Biochemist: The target is an AlpA family transcriptional regulator from Micromonosporaceae, and the binder is a nanobody.

Target sequence: MSHDPLTGAYGRDVKLMGAHEIRMRLGGISRQRVYAITSHRSFPAPIAELQQGNVWLAEDVERWVREHRPELADEE

Starting nanobody: QVQLQESGGGLVQPGGSLRLSCAASGFTFSSNNMYWVRQAPEKGLEWVSTISYDGNTKYYKDSVKGRFTVSRDNAKNTLYLQMNSLKPEDAAQYYCAKINETPTGSGSDPEYYLYRGQGTQVTVSS

Predicted complex (target, then binder):
Amino acid sequence: MSHDPLTGAYGRDVKLMGAHEIRMRLGGISRQRVYAITSHRSFPAPIAELQQGNVWLAEDVERWVREHRPELADEE
Amino acid sequence: QVQLQESGGGLVQPGGSLRLSCAASGFTFSSNNMYWVRQAPEKGLEWVSTISYDGNTKYYKDSVKGRFTVSRDNAKNTLYLQMNSLKPEDAAQYYCAKINETPTGSGSDPEYYLYRGQGTQVTVSS
């Protein structure tokens, strides 16, 4: 298997989510509500705490959704 | 143009140590935070560590804190991960990575994704 840097094959294998993407994934919830959810100890750790905000691996978020919001997992 | 090339993986016994390196080119390394992630077959991709662009801020996944140390040498465009007290659960393909925003051509918010190299295999077995 070869990587194709012109198509961005390296980066396209790994989706990330910031707070906005998580809000949309959870049904368009408010910024205040996503902050509460993502601060709960059951929510996966972000991969970074940057000045622009936290960023998560999408696979970690989806695993959390399947465990804690199974009704939303059917909407994938 | 962007290239990330990991090295230093191998087979080690539990309790052993390895030092991973990542040679970076094709972007301004010293302006980019860098990340270590790993992928085991059943768990998918997991975040391991983050280091800020200047090397002054470091974060670790809880299960590796105290055992792993991330570092960087901006003069050599190289990222490192020192892994001590290795456990079987640490066995994985390890990738160095940077976060990219893909500029969209018109009006859309940029997308974030992780740009990673080919990885280096870490195997921990008795």

Where do they meet?

Structural biologist: Around a hydrophobic patch formed by the target's loop residues Val14 and Leu16 and strand residues Ile47, Ala48, Leu50, Val55 and Leu57. Numbering is sequential along each chain, with no antibody scheme. All structures and outcomes come from comparing computer-predicted interfaces, not from measurement.

Biochemist: What does T50M+Y113I do to the nanobody?

Structural biologist: Thr50 in CDR2 hydrogen-bonds to the backbone of target Ile47, while Tyr113 in CDR3 grazes target Val14 and Leu16. The variant is a poorer predicted binder, with no reliable pose. Methionine lacks threonine's hydroxyl, which may contribute.

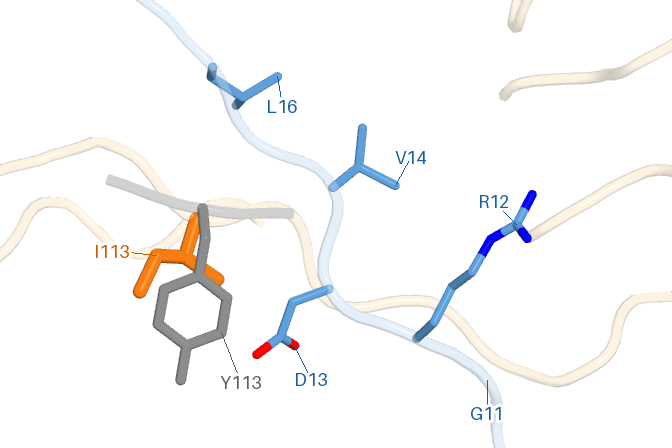
Y113I, with the old side chain gray, the new one orange, and target residues including Val14 and Leu16 blue. Only one of the repeated predictions is pictured each time, with dashes for its possible hydrogen bonds; a bond that most other predictions lack is treated as absent in the text.

Biochemist: And Y113I+L114M?

Structural biologist: Next to the lightly engaged Tyr113, Leu114 rests against target Val14 and Leu16 and shares a backbone hydrogen bond with Val14. This pair comes out behind the starting design in the prediction. Its placement is uncertain, and neither swap can be singled out.

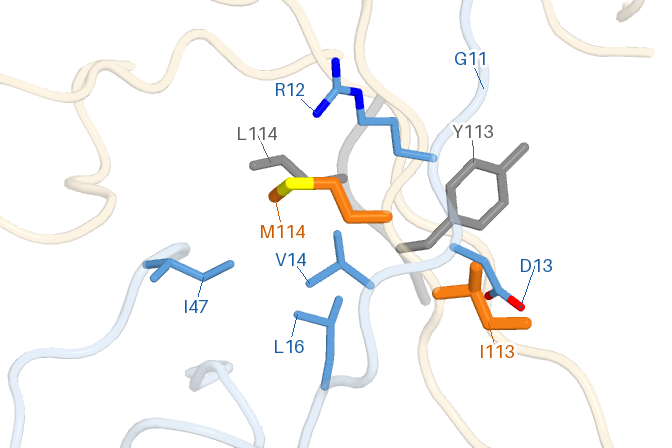
Y113I+L114M near target Val14, Leu16 and Ile47.

Biochemist: What about L114F+Y115V?

Structural biologist: Leu114 sits on the hydrophobic patch, whereas Tyr115 has no consistent partner. The swaps are predicted to impair binding. No dependable pose emerges, but phenylalanine may be too bulky beside that backbone bond.

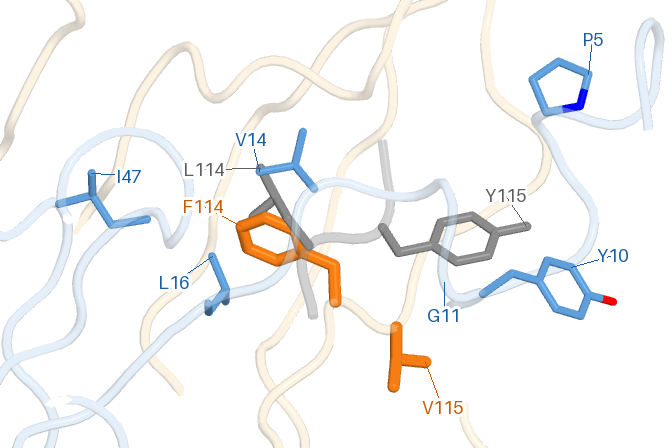
L114F+Y115V with target Gly11, Val14 and Leu16.

Biochemist: How does Y113N+L114Q fare?

Structural biologist: Both old residues meet target Val14 and Leu16, the tyrosine only faintly. The variant is a poorer predicted binder, and its contacts are unresolved. Polar amides plausibly make poor neighbours for those greasy side chains.

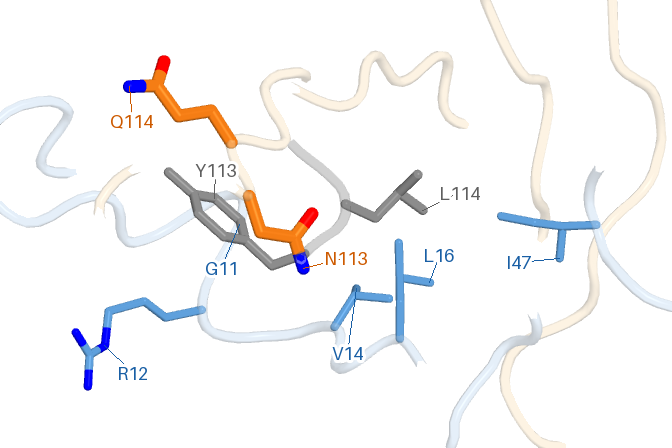
Y113N+L114Q laid onto the earlier pose, near target Val14 and Leu16.

Biochemist: And L114I+Y115E?

Structural biologist: This reshapes the leucine lying against target Val14 and Leu16 and puts a charge in place of the unengaged Tyr115. It is predicted to destabilize the complex. Without a trustworthy pose, either the altered branching or the charge could be responsible.

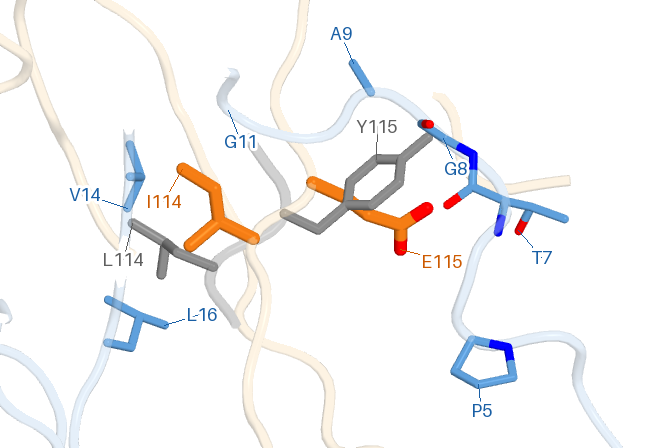
L114I+Y115E beside target Gly11, Val14 and Leu16.

Biochemist: What happens with I99V+E111D?

Structural biologist: In CDR3, Ile99 leans on target Leu16, and Glu111 brushes target Lys15. The variant comes out behind in the prediction and cannot be placed with confidence. Each swap removes one carbon, so lost reach is a possible cause.

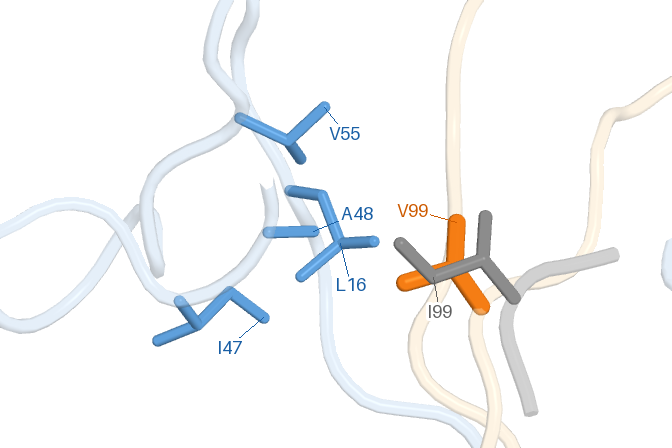
I99V with target Leu16, Ile47, Ala48 and Val55.

Biochemist: What of Y112S+L114S?

Structural biologist: Tyr112 skims target Leu16 and Gln52, while Leu114 covers target Val14 and Leu16. This is a much poorer predicted binder. The pose is unclear, though two small hydroxyl groups may leave too little nonpolar surface facing the patch.

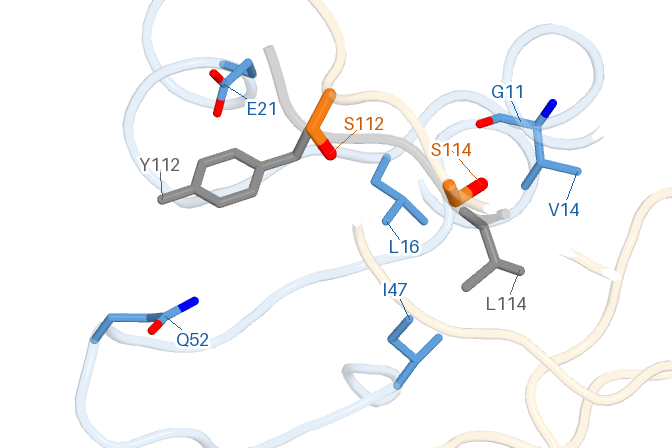
Y112S+L114S laid onto the earlier pose, near target Val14, Leu16 and Gln52.

Biochemist: And Y35F+Y53S?

Structural biologist: Tyr35 in CDR1 lies against target Ile47 and Ala48, and Tyr53 in CDR2 makes no lasting contact. The pair is predicted to improve binding and becomes the best design so far. Phe35 keeps both partners, and Ser53 remains unengaged. Elsewhere, binder Tyr115 gains a hydrogen bond to target Arg12, while binder Leu45 loses its backbone bond to target Glu59. A ring without a hydroxyl may suit this nonpolar spot, although the two swaps aren't separated.

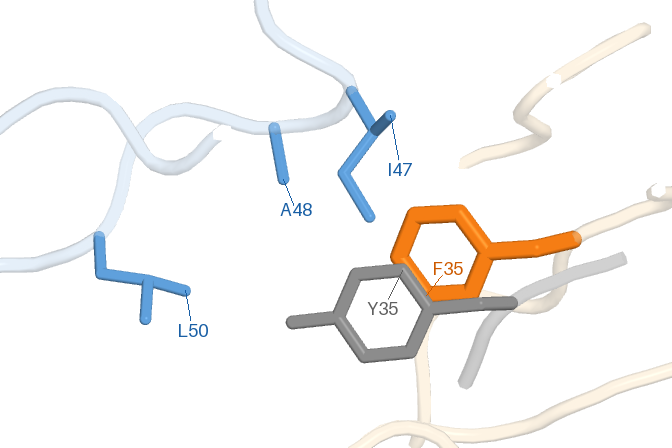
Y35F beside target Ile47, Ala48 and Leu50.

Biochemist: On that background, what does Y113R+Y115T do?

Structural biologist: Tyr113 still grazes target Val14 and Leu16, and Tyr115 now rests on target Arg12 as well as bonding to it. The variant comes out behind in the prediction. Its pose is uncertain, but threonine may fall short of Arg12, and the new arginine could repel it.

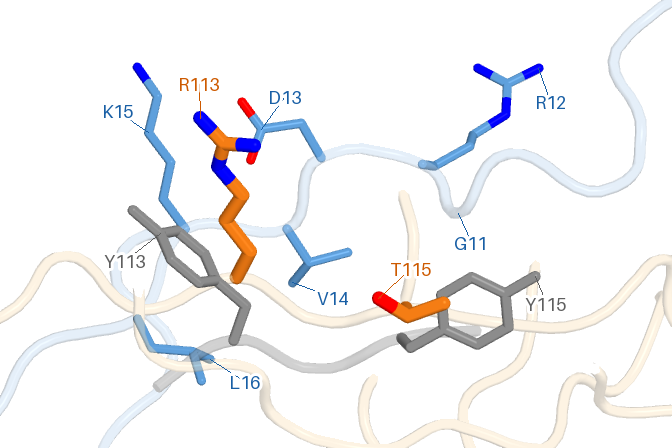
Y113R+Y115T near target Arg12, Val14 and Leu16.

Biochemist: How about N100T+Y113S?

Structural biologist: Asn100 has no regular partner, and Tyr113 only brushes target Val14 and Leu16. Together the swaps are predicted to impair binding. There is no reliable pose, and such faint contacts don't explain the result.

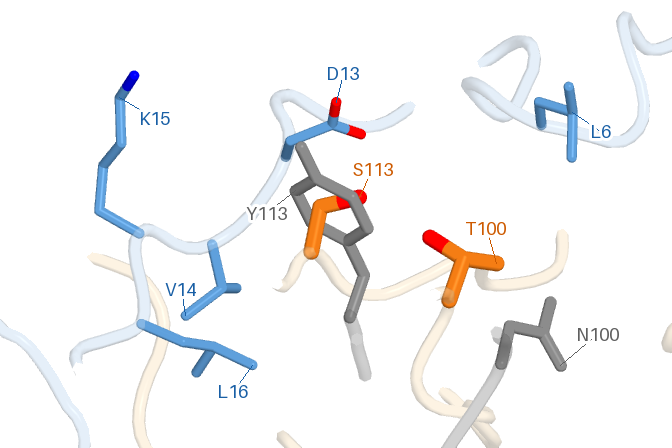
N100T+Y113S with target Asp13, Val14 and Leu16.

Biochemist: And Y112N+Y115L?

Structural biologist: In the best design so far, Tyr112 lies against target Leu50 and Gln52, hydrogen-bonding to the latter, while Tyr115 holds target Arg12. Replacing both is predicted to destabilize the complex severely. The new contacts are unresolved, but losing two rings and their hydroxyls probably costs both packing and hydrogen bonds.

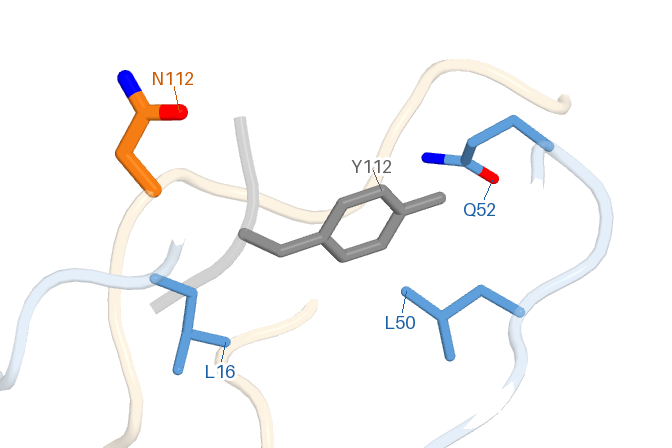
Y112N laid onto the earlier pose, near target Leu16, Leu50 and Gln52.

Biochemist: What happens with I99F+L114M?

Structural biologist: Ile99 now touches target Leu16 and Leu50, and Leu114 touches target Val14, Leu16 and Ile47. The variant comes out far behind in the prediction, without a settled pose. Both replacements are hydrophobic, so size or shape is the likelier problem.

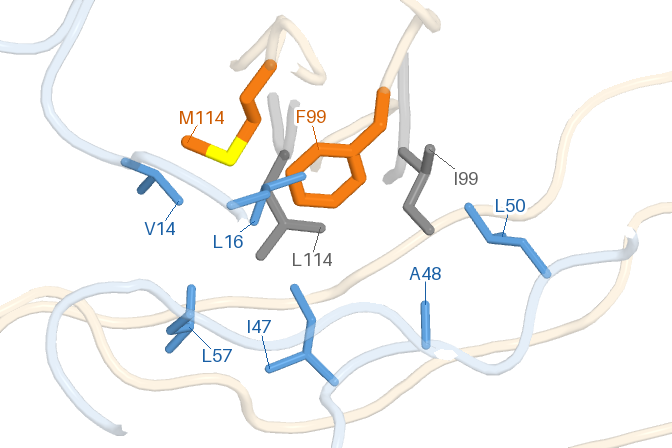
I99F+L114M among target Val14, Leu16, Ile47 and Leu50.

Biochemist: And T104K+L114G?

Structural biologist: Thr104 in CDR3 has no steady partner, while Leu114 has those three hydrophobic contacts and its backbone bond to target Val14. This is a much better predicted binder, and both swaps are carried forward. Gly114 keeps the backbone bond, and Lys104 just reaches target His20 and Glu21. Binder Tyr112 gains packing against target Leu16 and Val55, as does binder Thr50 against target Ile47, though binder Phe35 leaves target Ala48. Removing the leucine may let its neighbours settle onto the patch, and lysine may add some attraction to Glu21. Neither swap can take the credit alone.

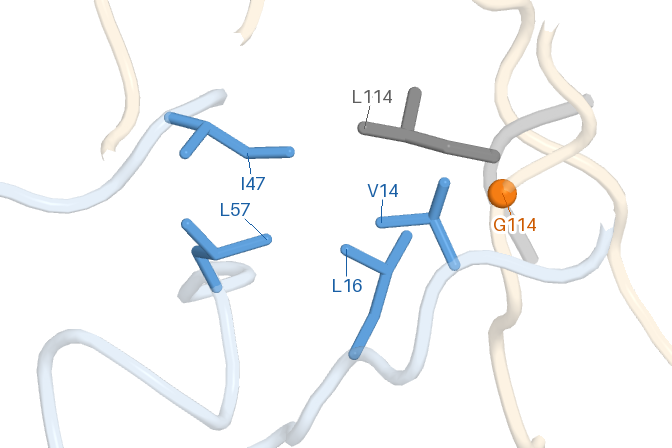
L114G with target Val14, Leu16, Ile47 and Leu57.

Biochemist: What does I99L+N100T do from there?

Structural biologist: Ile99 rests on target Leu16, and Asn100 is still unengaged. The variant comes out ahead in the prediction, becoming the best design so far. Leu99 only grazes target Leu16 and Leu50, and Thr100 finds no steady partner. However, binder Phe35 now reaches target Leu16, and binder Tyr59 hydrogen-bonds to the backbone of target Glu49, while binder Thr50 loses its packing against target Ile47. The benefit may therefore be indirect, through a small resettling of the interface.

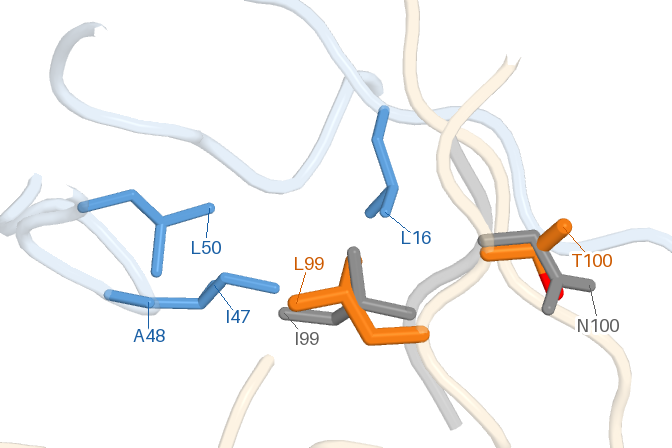
I99L+N100T near target Leu16, Ile47 and Leu50.

Biochemist: How does F35L+G114D fare?

Structural biologist: Phe35 spans target Val14, Leu16 and Ile47, and Gly114 pairs with the backbone of Val14. The swaps are predicted to impair binding greatly. No clear pose results, but leucine may cover less than the ring, and aspartate would bring a charge into nonpolar surroundings.

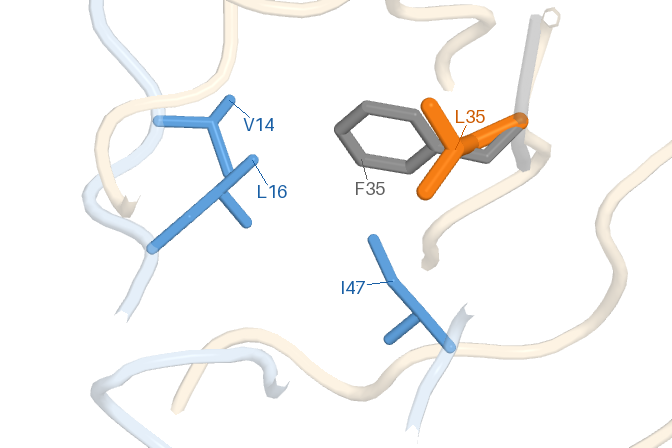
F35L laid onto the earlier pose, beside target Val14, Leu16 and Ile47.

Biochemist: And L99D+G114L?

Structural biologist: Leu99 lightly touches target Leu16 and Leu50, while Gly114 supplies the backbone bond to target Val14. The result is a far poorer predicted binder, of uncertain placement. Burying a carboxylate between leucines would be costly, and renewed bulk at 114 may add to that.

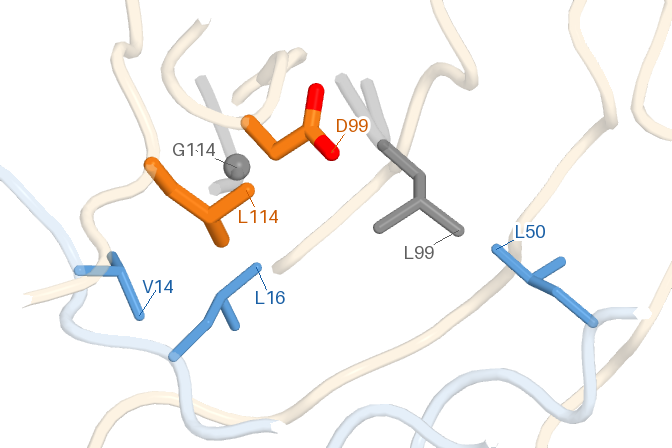
L99D+G114L with target Val14, Leu16 and Leu50.

Biochemist: What about F35M+T50F?

Structural biologist: Both old residues meet target Ile47, Phe35 through packing and Thr50 through a hydrogen bond to its backbone. The pair is predicted to destabilize the complex strongly. The pose is unreliable, but phenylalanine's side chain cannot make that bond, and flexible methionine may be a poor substitute for a flat ring.

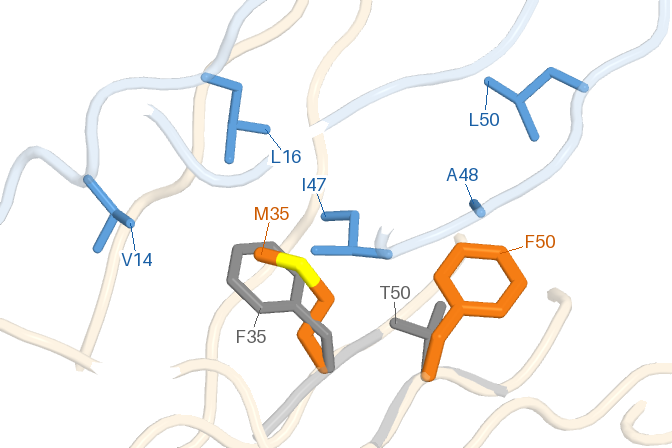
F35M+T50F laid onto the earlier pose, near target Val14, Leu16 and Ile47.

Biochemist: And F35Y+G114L?

Structural biologist: These restore two starting residues, replacing Phe35 on target Val14, Leu16 and Ile47, and Gly114 on the Val14 backbone. The variant comes out far behind in the prediction. Leu114 keeps the backbone bond and reclaims all three hydrophobic partners, leaving Tyr35 with only Ile47. The pose shifts: binder Trp47 loses target Leu57, and binder Tyr59 loses both target Ala48 and its bond to target Glu49. Positions 35 and 114 seem to compete for one surface, so extra contacts at one residue can cost the interface as a whole.

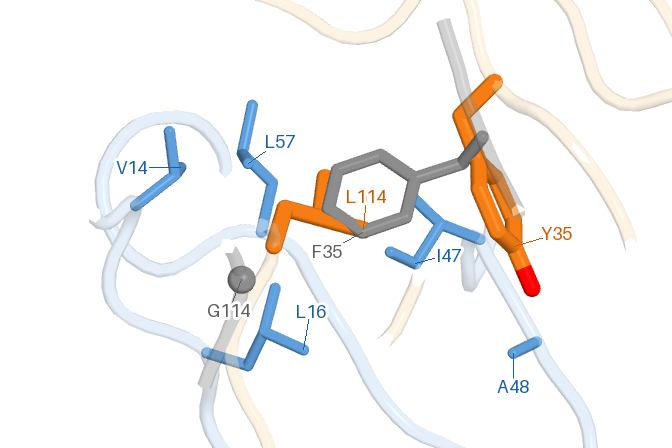
F35Y+G114L among target Val14, Leu16, Ile47 and Leu57.

Biochemist: What does F35Y+Y113S do?

Structural biologist: Phe35 covers the same hydrophobic trio, and Tyr113 skims target Asp13, Val14 and Leu16. This is a much poorer predicted binder, lacking a dependable pose. A hydroxyl at 35 may again be unwelcome, although losing Tyr113 could matter too.

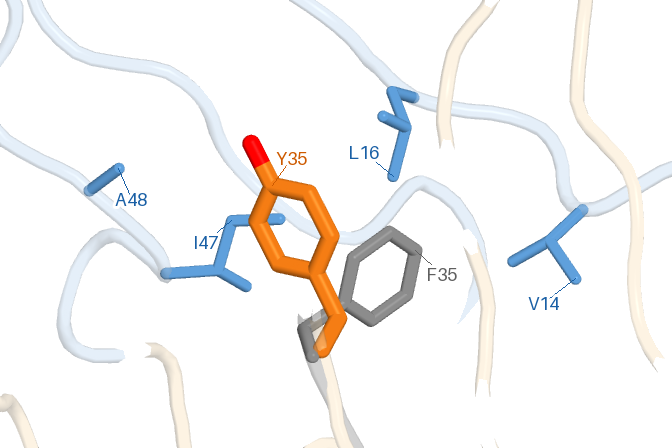
F35Y laid onto the earlier pose, beside target Val14, Leu16 and Ile47.

Biochemist: Which design is best overall?

Structural biologist: The one carrying Y35F+Y53S+I99L+N100T+T104K+L114G. It is a far better predicted binder than the start, with a confidently modelled interface.

Its sequence: QVQLQESGGGLVQPGGSLRLSCAASGFTFSSNNMFWVRQAPEKGLEWVSTISSDGNTKYYKDSVKGRFTVSRDNAKNTLYLQMNSLKPEDAAQYYCAKLTETPKGSGSDPEYYGYRGQGTQVTVSS

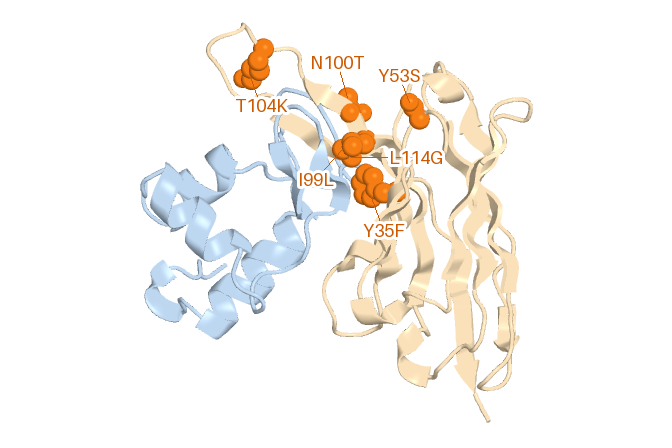
The whole final complex, with the target pale blue, the binder pale orange and side chains that differ from the start as orange spheres.

Biochemist: So what does this target want from a binder?

Structural biologist: The predictions favor aromatic cover for its hydrophobic patch: binder Phe35 on target Val14, Leu16 and Ile47, binder Tyr112 on target Leu16, Leu50 and Val55, and binder Trp47 on target Ile47 and Leu57. They also favor hydrogen bonds to the target's backbone, from binder Thr50, Tyr59 and Gly114 to Ile47, Glu49 and Val14 respectively. At 114, glycine appears to keep that bond while leaving room for its neighbours. Binder Tyr115 and Arg116 lie against target Arg12, and leucine is accepted at binder position 99.

The predictions lean against charged or polar side chains at 99 and 114, bulk at 50 or 114, replacing Phe35, and removing the tyrosines at 112, 113 and 115. Because every variant changes two residues, each of these preferences remains an inference.